The target is a DUF4431 domain-containing protein from Betaproteobacteria.
Target sequence: MKNLLILLLTYSLMSLSFSVHGMTPKYPYEPVTTPCHNEVTLVGEAIIGTANDKPMVRLQADLSIVETSEISECPSIPNIKVVYLKFMTEELLPSFNELLGSNISVIGSVQSGDAIDVKLVTFTATAISIIE
Starting nanobody, numbered sequentially along the chain: QVQLVETGGGLVQPGGSLKLSCAASGSTDNIYAMGWYRQAPGKQRELVATMLDSGYTYSEDSVKGRFTISRDNAKNTVYLQMNSLKPEDTAVYYCNAVGLGRLLEDYWGQGTQVTVSS

Structure prediction before any mutation:
Amino acid sequence: MKNLLILLLTYSLMSLSFSVHGMTPKYPYEPVTTPCHNEVTLVGEAIIGTANDKPMVRLQADLSIVETSEISECPSIPNIKVVYLKFMTEELLPSFNELLGSNISVIGSVQSGDAIDVKLVTFTATAISIIE
Amino acid sequence: QVQLVETGGGLVQPGGSLKLSCAASGSTDNIYAMGWYRQAPGKQRELVATMLDSGYTYSEDSVKGRFTISRDNAKNTVYLQMNSLKPEDTAVYYCNAVGLGRLLEDYWGQGTQVTVSS
Repeated sequence: MKNLLILLLTYSLMSLSFSVHGMTPKYPYEPVTTPCHNEVTLVGEAIIGTANDKPMVRLQADLSIVETSEISECPSIPNIKVVYLKFMTEELLPSFNELLGSNISVIGSVQSGDAIDVKLVTFTATAISIIE
Repeated sequence: QVQLVETGGGLVQPGGSLKLSCAASGSTDNIYAMGWYRQAPGKQRELVATMLDSGYTYSEDSVKGRFTISRDNAKNTVYLQMNSLKPEDTAVYYCNAVGLGRLLEDYWGQGTQVTVSS
């Protein structure tokens, strides 16, 4: 009788977890932690800077850069909430412009020397796509 | 909209100290970064130090160990403690804030003069 009661309690907890799962956001994004030169995917809103008209992403989940002994000019920077974009190919800029105001997925990396600026971090994009 | 008010500039001898303050007011909920830039006569404005909302700080190499950026979260105020001042630190110092709402916006103070002369 104890084992059956314990089994029913655990089954009820699993059922509650399953119900809560259906209520989570459609795109639950985890923070990204990466060294420079490592390819990652960032998710956020495509925006343009009002003062400089530079392409940017307002990140939905924070980016943190971690330094390694092998990479110079790549300091540890926690909880970055916006990145500037450079585009690896010229076709990416028109693609980005068509997606302004949308949530996008951006594949790329932070290069050494791009982690420090007045806007703080530049992300070099190799691919961009819309997230519906 | 964010308004920035700088105080603490002035004339000081080499080796002296100053503390600059920058108070932010208005729509401050979305401030992502605050920091200090400087512009010497005939030069471009350059970053001196910045602090992210996370508390991460960056200072340019020429001021590391001499200048310290800090913040009072309750007052939306950043400080620049400037020690061991040199004549080459002479410039107009500008506060900058980066707002991260629907758009990224830069806000600037009017600047405060720092003069280091013997």
All structures here are modelled, and effects on binding are judged in silico by a model's own scoring of the interface, so nothing is measured.

Step 1. The starting nanobody is the reference. Two replacements are made together: threonine 50 to asparagine in CDR2 and arginine 102 to glycine in CDR3. The binder's Thr50 has no steady contact with the target, while Arg102 forms a salt bridge with target Glu45. Does predicted affinity rise or fall?

Result: It falls by a large margin, and the reference stands. The model finds no dependable pose for the variant, so no new contacts can be read. Glycine has no charge to offer Glu45, which probably contributes, though the asparagine's share is unknown.

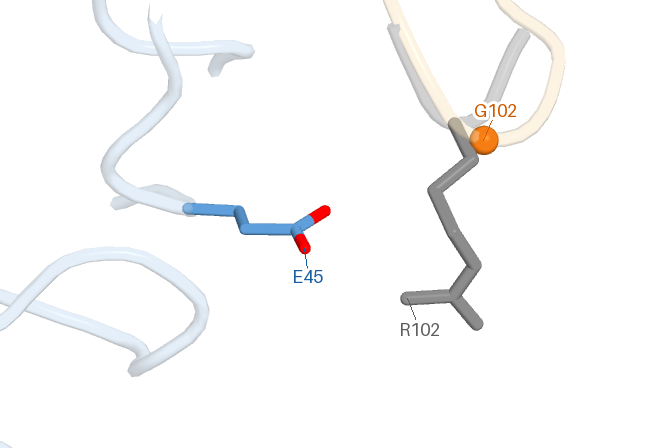
Close-up of arginine 102 to glycine, with the old side chain gray, the new one orange and the target's Glu45 blue. Throughout, dashed lines are the polar contacts of just the one model drawn; the text counts only contacts that most of the models share.

Step 2. In CDR3, glycine 101 goes to serine and leucine 104 to glutamine. Gly101 makes a backbone hydrogen bond to target Arg58. Leu104 makes one to target Thr50, and its side chain packs against Met56 and Val82 on the target's strands. How does the pair score?

Result: The variant ranks far lower than the reference, which is kept. Its placement on the target is too uncertain to give contacts. A likely factor is glutamine's polar side chain, a poor match for Met56 and Val82, but the two replacements are not separated.

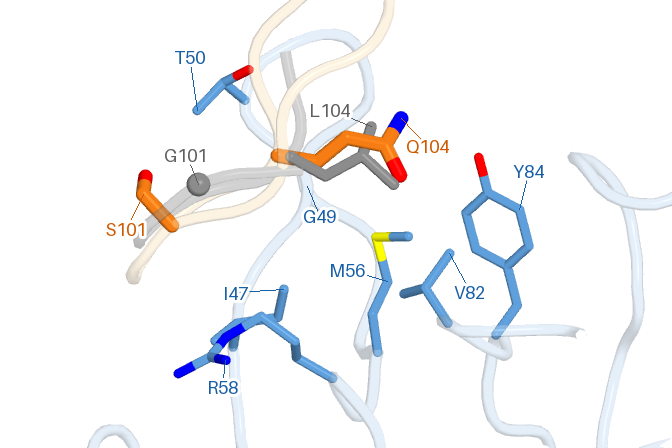
Close-up of leucine 104 to glutamine and glycine 101 to serine, near target residues including Thr50, Met56, Arg58 and Val82.

Step 3. The same CDR3 position now takes an aromatic: leucine 104 to tyrosine, with aspartate 106 to glutamate. Leu104 has the contacts just described, and Asp106 forms a salt bridge with target Lys119. Is the double replacement helpful or harmful?

Result: It is predicted to be helpful, and both replacements carry forward into a new reference. Tyr104 keeps the backbone bonding to Thr50 and the packing on Met56 and Val82, and adds Gly49. Glu106 keeps the salt bridge. Elsewhere, the binder's Tyr37 gains a hydrogen bond to Lys119, Leu47 packs on Asp117 and Leu52 on Val118. Tyrosine's larger surface may help, but the gain belongs to the pair.

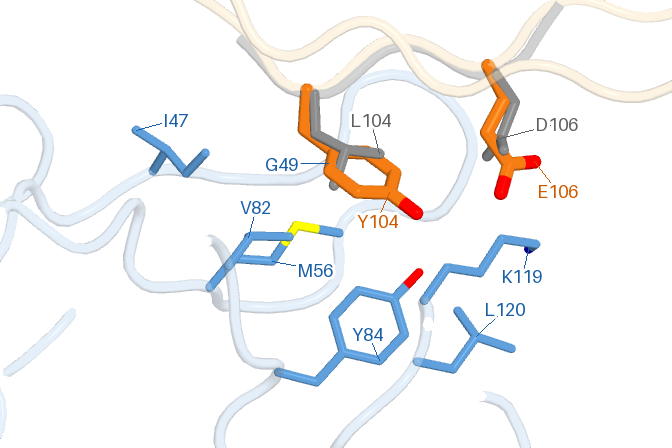
Close-up of leucine 104 to tyrosine and aspartate 106 to glutamate, near target residues including Gly49, Met56, Val82 and Lys119.

Step 4. Three replacements come together: threonine 50 to aspartate and leucine 52 to serine in CDR2, and glutamate 105 to aspartate in CDR3. In the reference, the binder's Thr50 packs on target Val118, Leu52 packs on Val118 and Lys119, and Glu105 only grazes target Thr50. Which way does the score move?

Result: The triple variant is superior by the score and becomes the reference. Asp50 forms a salt bridge with Lys119, although it also sits near the like-charged Asp117. Ser52 still packs on Val118, and Asp105 hydrogen-bonds to target Thr50. Tyr32 gains contacts with Val118 and Lys119, while Tyr37, Tyr56 and Tyr58 each lose one. The new charge pairing with Lys119 is a plausible source of the gain, but not an isolated one.

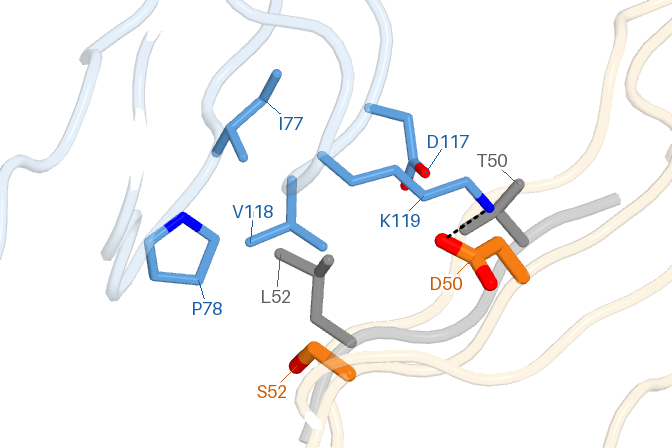
Close-up of threonine 50 to aspartate and leucine 52 to serine, near the target's Ile77, Pro78, Asp117, Val118 and Lys119.

Step 5. Two CDR2 tyrosines are exchanged: tyrosine 56 to arginine and tyrosine 58 to histidine. Tyr56 packs on target Ile77 and Pro78, and Tyr58 on Ile116 and Asp117, all in loops. Can this patch do without its tyrosines?

Result: Not according to the model, which predicts a large loss and gives no trustworthy pose. The reference is unchanged. Arginine brings charge to a largely nonpolar contact at Ile77 and Pro78, a likely handicap, but either replacement could be responsible.

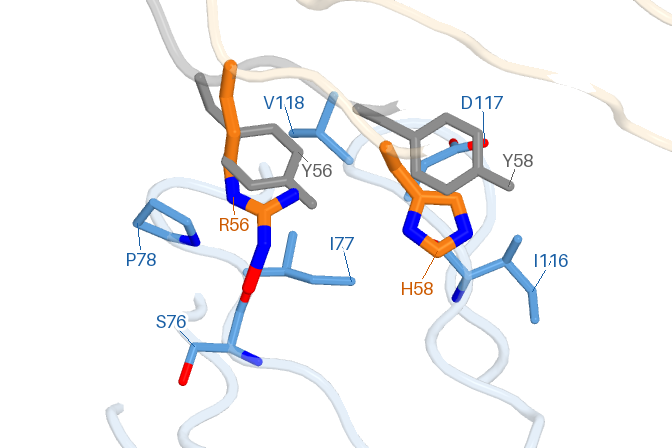
Close-up of tyrosine 56 to arginine and tyrosine 58 to histidine, near target residues including Ile77, Pro78, Ile116 and Asp117.

Step 6. Tyrosine 56 goes to phenylalanine, which removes only a hydroxyl, and tyrosine 104 to arginine. Tyr56 rests on Ile77 and Pro78. Tyr104 packs on Gly49, Met56 and Val82 and is backbone-bonded to target Thr50. What becomes of the predicted affinity?

Result: It drops steeply, the interface cannot be modelled with confidence, and the reference remains. Placing a positive charge beside Met56 and Val82 is the more drastic change and the likelier cause. The phenylalanine cannot be judged from this pair.

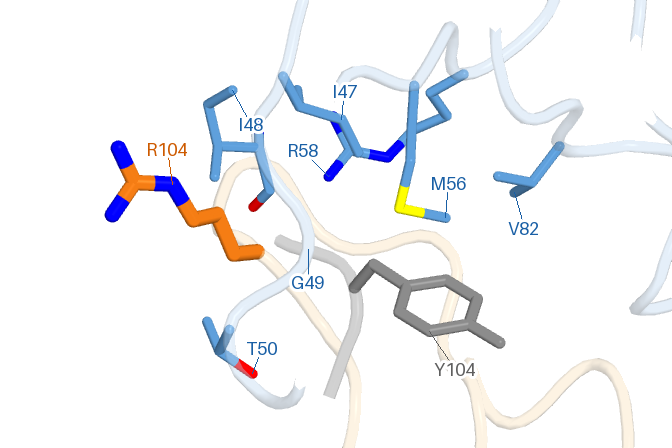
Close-up of tyrosine 104 to arginine, near target residues including Gly49, Thr50, Met56, Arg58 and Val82.

Step 7. In CDR3, arginine 102 goes to glutamate and tyrosine 104 back to leucine. In this reference Arg102 makes only light contact with target Glu45 and Arg58, and Tyr104 has the contacts listed in step 6. Is the variant superior or inferior?

Result: It is inferior, by a plain rather than a large margin, and the reference stays. Glu102 makes a backbone hydrogen bond to Arg58. Leu104 keeps Met56, Val82 and a backbone bond to Thr50 but loses Gly49. The smaller leucine surface fits the loss, as does a negative charge placed near Glu45; the two cannot be told apart.

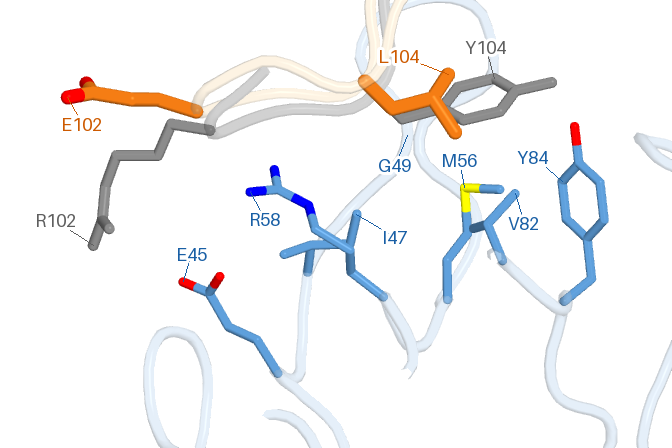
Close-up of tyrosine 104 to leucine and arginine 102 to glutamate, near target residues including Glu45, Gly49, Met56 and Arg58.

Step 8. Three replacements span the loops: tyrosine 32 to proline in CDR1, serine 52 to leucine in CDR2 and arginine 102 to lysine in CDR3. Tyr32's side chain hydrogen-bonds to the backbone of target Lys81 and Val118 and packs on Lys81, Val82, Val118 and Lys119. Ser52 packs on Val118, and Arg102 lightly meets Glu45 and Arg58. Does the variant hold its rank?

Result: No, it ranks far lower, without a reliable pose, and is set aside. Proline has neither the aromatic ring nor the hydroxyl of tyrosine, so losing Tyr32's many contacts is a reasonable suspect. The other two replacements remain untested on their own.

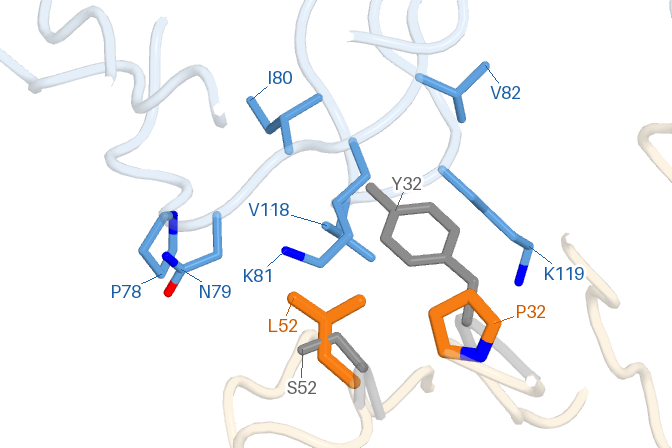
Close-up of tyrosine 32 to proline and serine 52 to leucine, laid onto the earlier design's pose, near target residues including Lys81, Val82, Val118 and Lys119.

Step 9. Serine 54 goes to proline and tyrosine 56 to glutamate in CDR2, with tyrosine 104 to arginine in CDR3. Ser54 packs on target Asn79, Tyr56 on Ile77 and Pro78, and Tyr104 on Gly49, Met56 and Val82. What does the score say?

Result: It predicts a severe loss, and the reference is retained. Again the model commits to no pose. Two charged side chains replace tyrosines that face mostly nonpolar residues, which probably hurts, though the share of each replacement is unresolved.

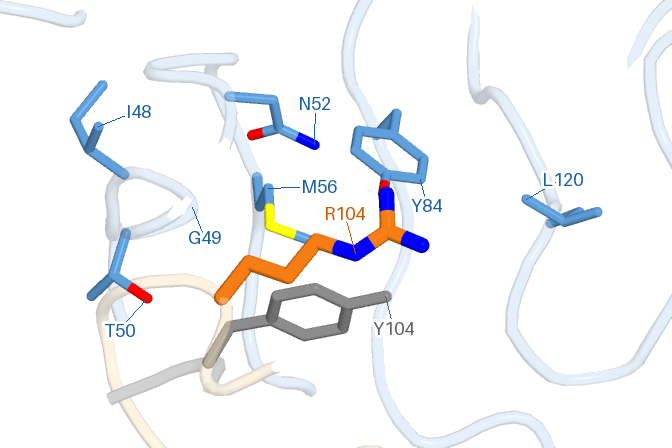
Close-up of tyrosine 104 to arginine, laid onto the earlier design's pose, near target residues including Gly49, Thr50, Met56 and Tyr84.

Step 10. In CDR3, glycine 99 goes to valine and leucine 103 to threonine. Gly99 has no steady target contact, and Leu103 packs on target Thr50. Is losing that leucine harmful, harmless or helpful alongside the valine?

Result: The pair is predicted to be helpful, and both replacements enter the new reference. Neither new side chain steadily touches the target. Nearby, Asp50 now packs on Lys119 and Leu100 on Arg58, while Arg102 comes close to the like-charged Arg58 and Val98 loses Lys119. These mixed shifts do not clearly explain the gain.

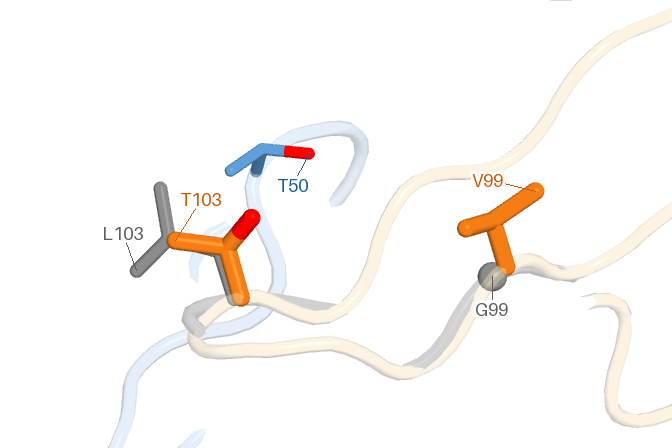
Close-up of leucine 103 to threonine and glycine 99 to valine, near the target's Thr50.

Step 11. Two tryptophans go in: aspartate 50 to tryptophan in CDR2 and glycine 101 to tryptophan in CDR3. Asp50 has its salt bridge with Lys119 and packs on Asp117 and Lys119; Gly101 has its backbone bond to Arg58. Does added bulk raise the predicted affinity?

Result: It lowers it greatly, so the reference holds. Trp50 packs on Val118 and Lys119, but being uncharged it cannot keep the salt bridge. Trp101 retains the backbone bond. Tyr32 loses its contacts with Val118 and Lys119, whereas Glu106 gains a salt bridge with Lys119. The lost charge pairing and the weakened Tyr32 contacts both fit the result.

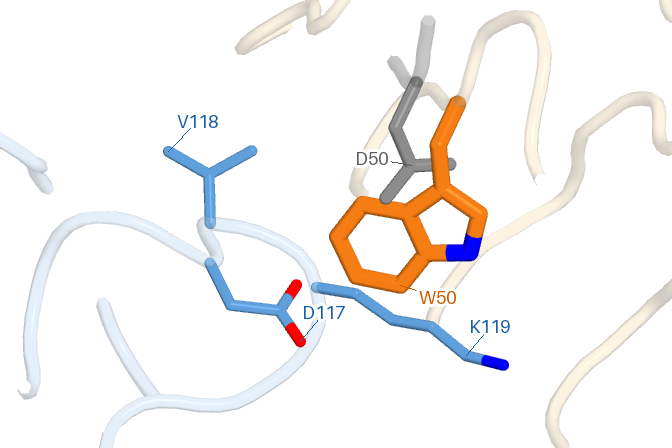
Close-up of aspartate 50 to tryptophan, near the target's Asp117, Val118 and Lys119.

Step 12. Three neighbours in CDR3 change: leucine 100 to alanine, glycine 101 to asparagine and threonine 103 to valine. Leu100 packs on target Arg58, Lys81 and Val82, Gly101 bonds through its backbone to Arg58, and Thr103 has no steady contact. Where does the variant rank?

Result: Far below the reference, which is kept. Ala100 only skims Arg58 and Val82, Asn101 preserves the backbone bond, and Val103 lightly meets Ile47 and Thr50. Tyr32 also loses Val82, and Tyr56 loses Val118. Alanine's smaller side chain probably leaves too little packing, though the other two replacements may add to the loss.

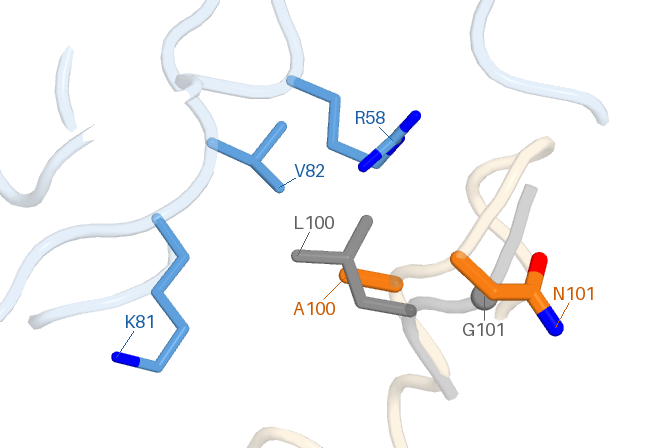
Close-up of leucine 100 to alanine and glycine 101 to asparagine, near the target's Arg58, Lys81 and Val82.

Step 13. Tyrosine 32 goes to lysine and tyrosine 58 to leucine. Tyr32 bonds to the backbone of Lys81 and Val118 and packs on residues around them; Tyr58 packs on Ile116 and Asp117. Can a long charged chain and an aliphatic one stand in?

Result: The prediction is a heavy loss with no settled pose, and the reference is not replaced. Lys32 would bring positive charge close to target Lys81 and Lys119, a probable source of repulsion. The leucine's effect stays hidden.

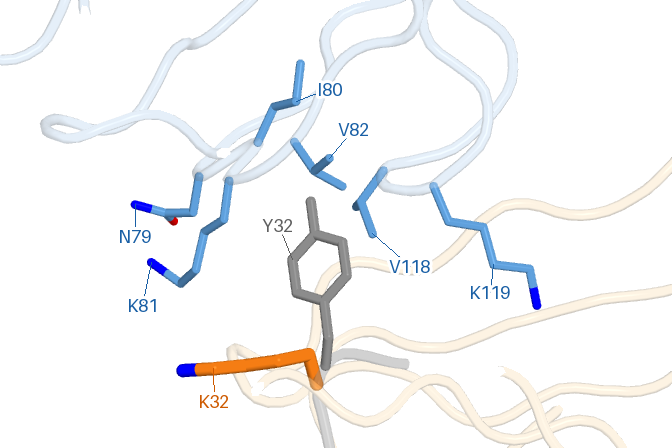
Close-up of tyrosine 32 to lysine, laid onto the earlier design's pose, near target residues including Lys81, Val82, Val118 and Lys119.

Step 14. Tyrosine 32 goes to asparagine, and aspartate 105 returns to glutamate. Tyr32 has the contacts given in step 13, while Asp105 only brushes target Thr50. How much does a small polar side chain at position 32 preserve?

Result: Very little, and the variant ranks far lower than the reference, which stays. Asn32 barely reaches Lys81, and Glu105 brushes Thr50 much as Asp105 does. Ser54, Tyr56 and Leu100 each lose a contact, and Val98 gains Lys119. Since position 105 looks nearly unchanged, the loss of tyrosine's size and aromatic ring is the likelier cause.

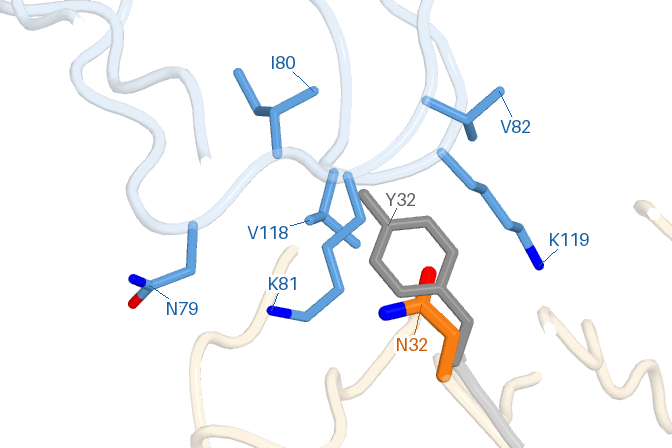
Close-up of tyrosine 32 to asparagine, near target residues including Asn79, Lys81, Val82, Val118 and Lys119.

Step 15. Serine 54 goes to tyrosine, tyrosine 58 to isoleucine and threonine 103 to tyrosine. Ser54 packs on Asn79, Tyr58 on Ile116 and Asp117, and Thr103 makes no steady contact. Do two added tyrosines make up for one removed?

Result: They do not: predicted affinity falls sharply, and the reference survives. Tyr54 still packs on Asn79, Ile58 keeps Asp117 but loses Ile116, and Tyr103 just touches Thr50. Tyr56 loses Val118, and Val98 gains Lys119. Isoleucine's smaller, non-aromatic side chain may matter, but these modest changes do not fully explain so large a drop.

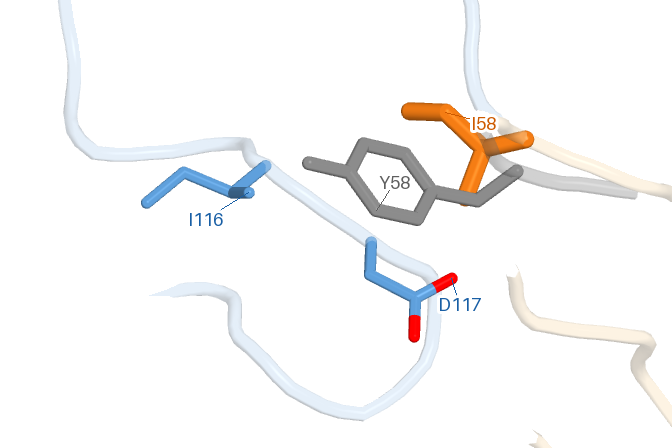
Close-up of tyrosine 58 to isoleucine, near the target's Ile116 and Asp117.

The best design overall is therefore the reference set in step 10. It differs from the starting nanobody by Asp50, Ser52, Val99, Thr103, Tyr104, Asp105 and Glu106, and it ranks far higher by the score.
Best design: QVQLVETGGGLVQPGGSLKLSCAASGSTDNIYAMGWYRQAPGKQRELVADMSDSGYTYSEDSVKGRFTISRDNAKNTVYLQMNSLKPEDTAVYYCNAVVLGRTYDEYWGQGTQVTVSS

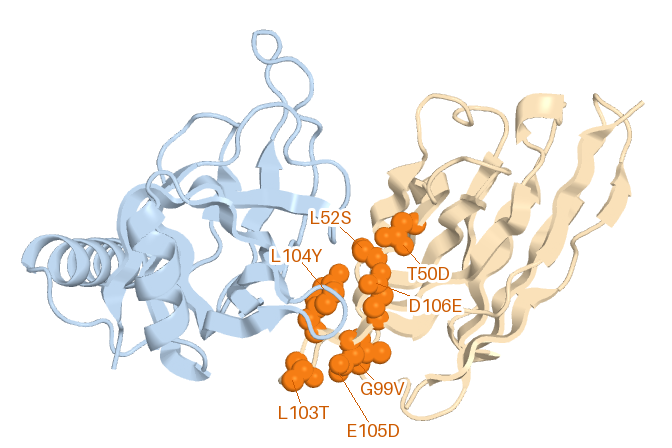
The whole final complex, with the target pale blue, the binder pale orange and the side chains that differ from the start shown as orange spheres.

What does this target want from a binder? The predictions favor tyrosine at position 32, set against Lys81, Val82, Val118 and Lys119; proline, lysine and asparagine all accompany large losses there. They favor tyrosine at 104 over Met56 and Val82, with leucine next and glutamine or arginine in poorly ranked variants. Leucine at 100 appears to supply packing that alanine cannot.

Near Lys119, an acid at position 50 is favored, and an acid at 106 is compatible with a good score. Arginine at 102 suits Glu45, while glycine, glutamate and lysine there all appear in losing combinations. Tyrosines at 56 and 58 are best kept beside Ile77, Pro78, Ile116 and Asp117, though no replacement at either was tried alone. The same doubt covers Gly101: serine, tryptophan and asparagine all sit in losing variants, even where its backbone bond to Arg58 survives.

Position 103 seems not to need a target contact, since threonine serves and neither valine nor tyrosine comes with a gain. The predictions advise against positive charge at 32 or 104, against trimming the side chains that pack, and against assuming that extra aromatic bulk helps wherever it fits.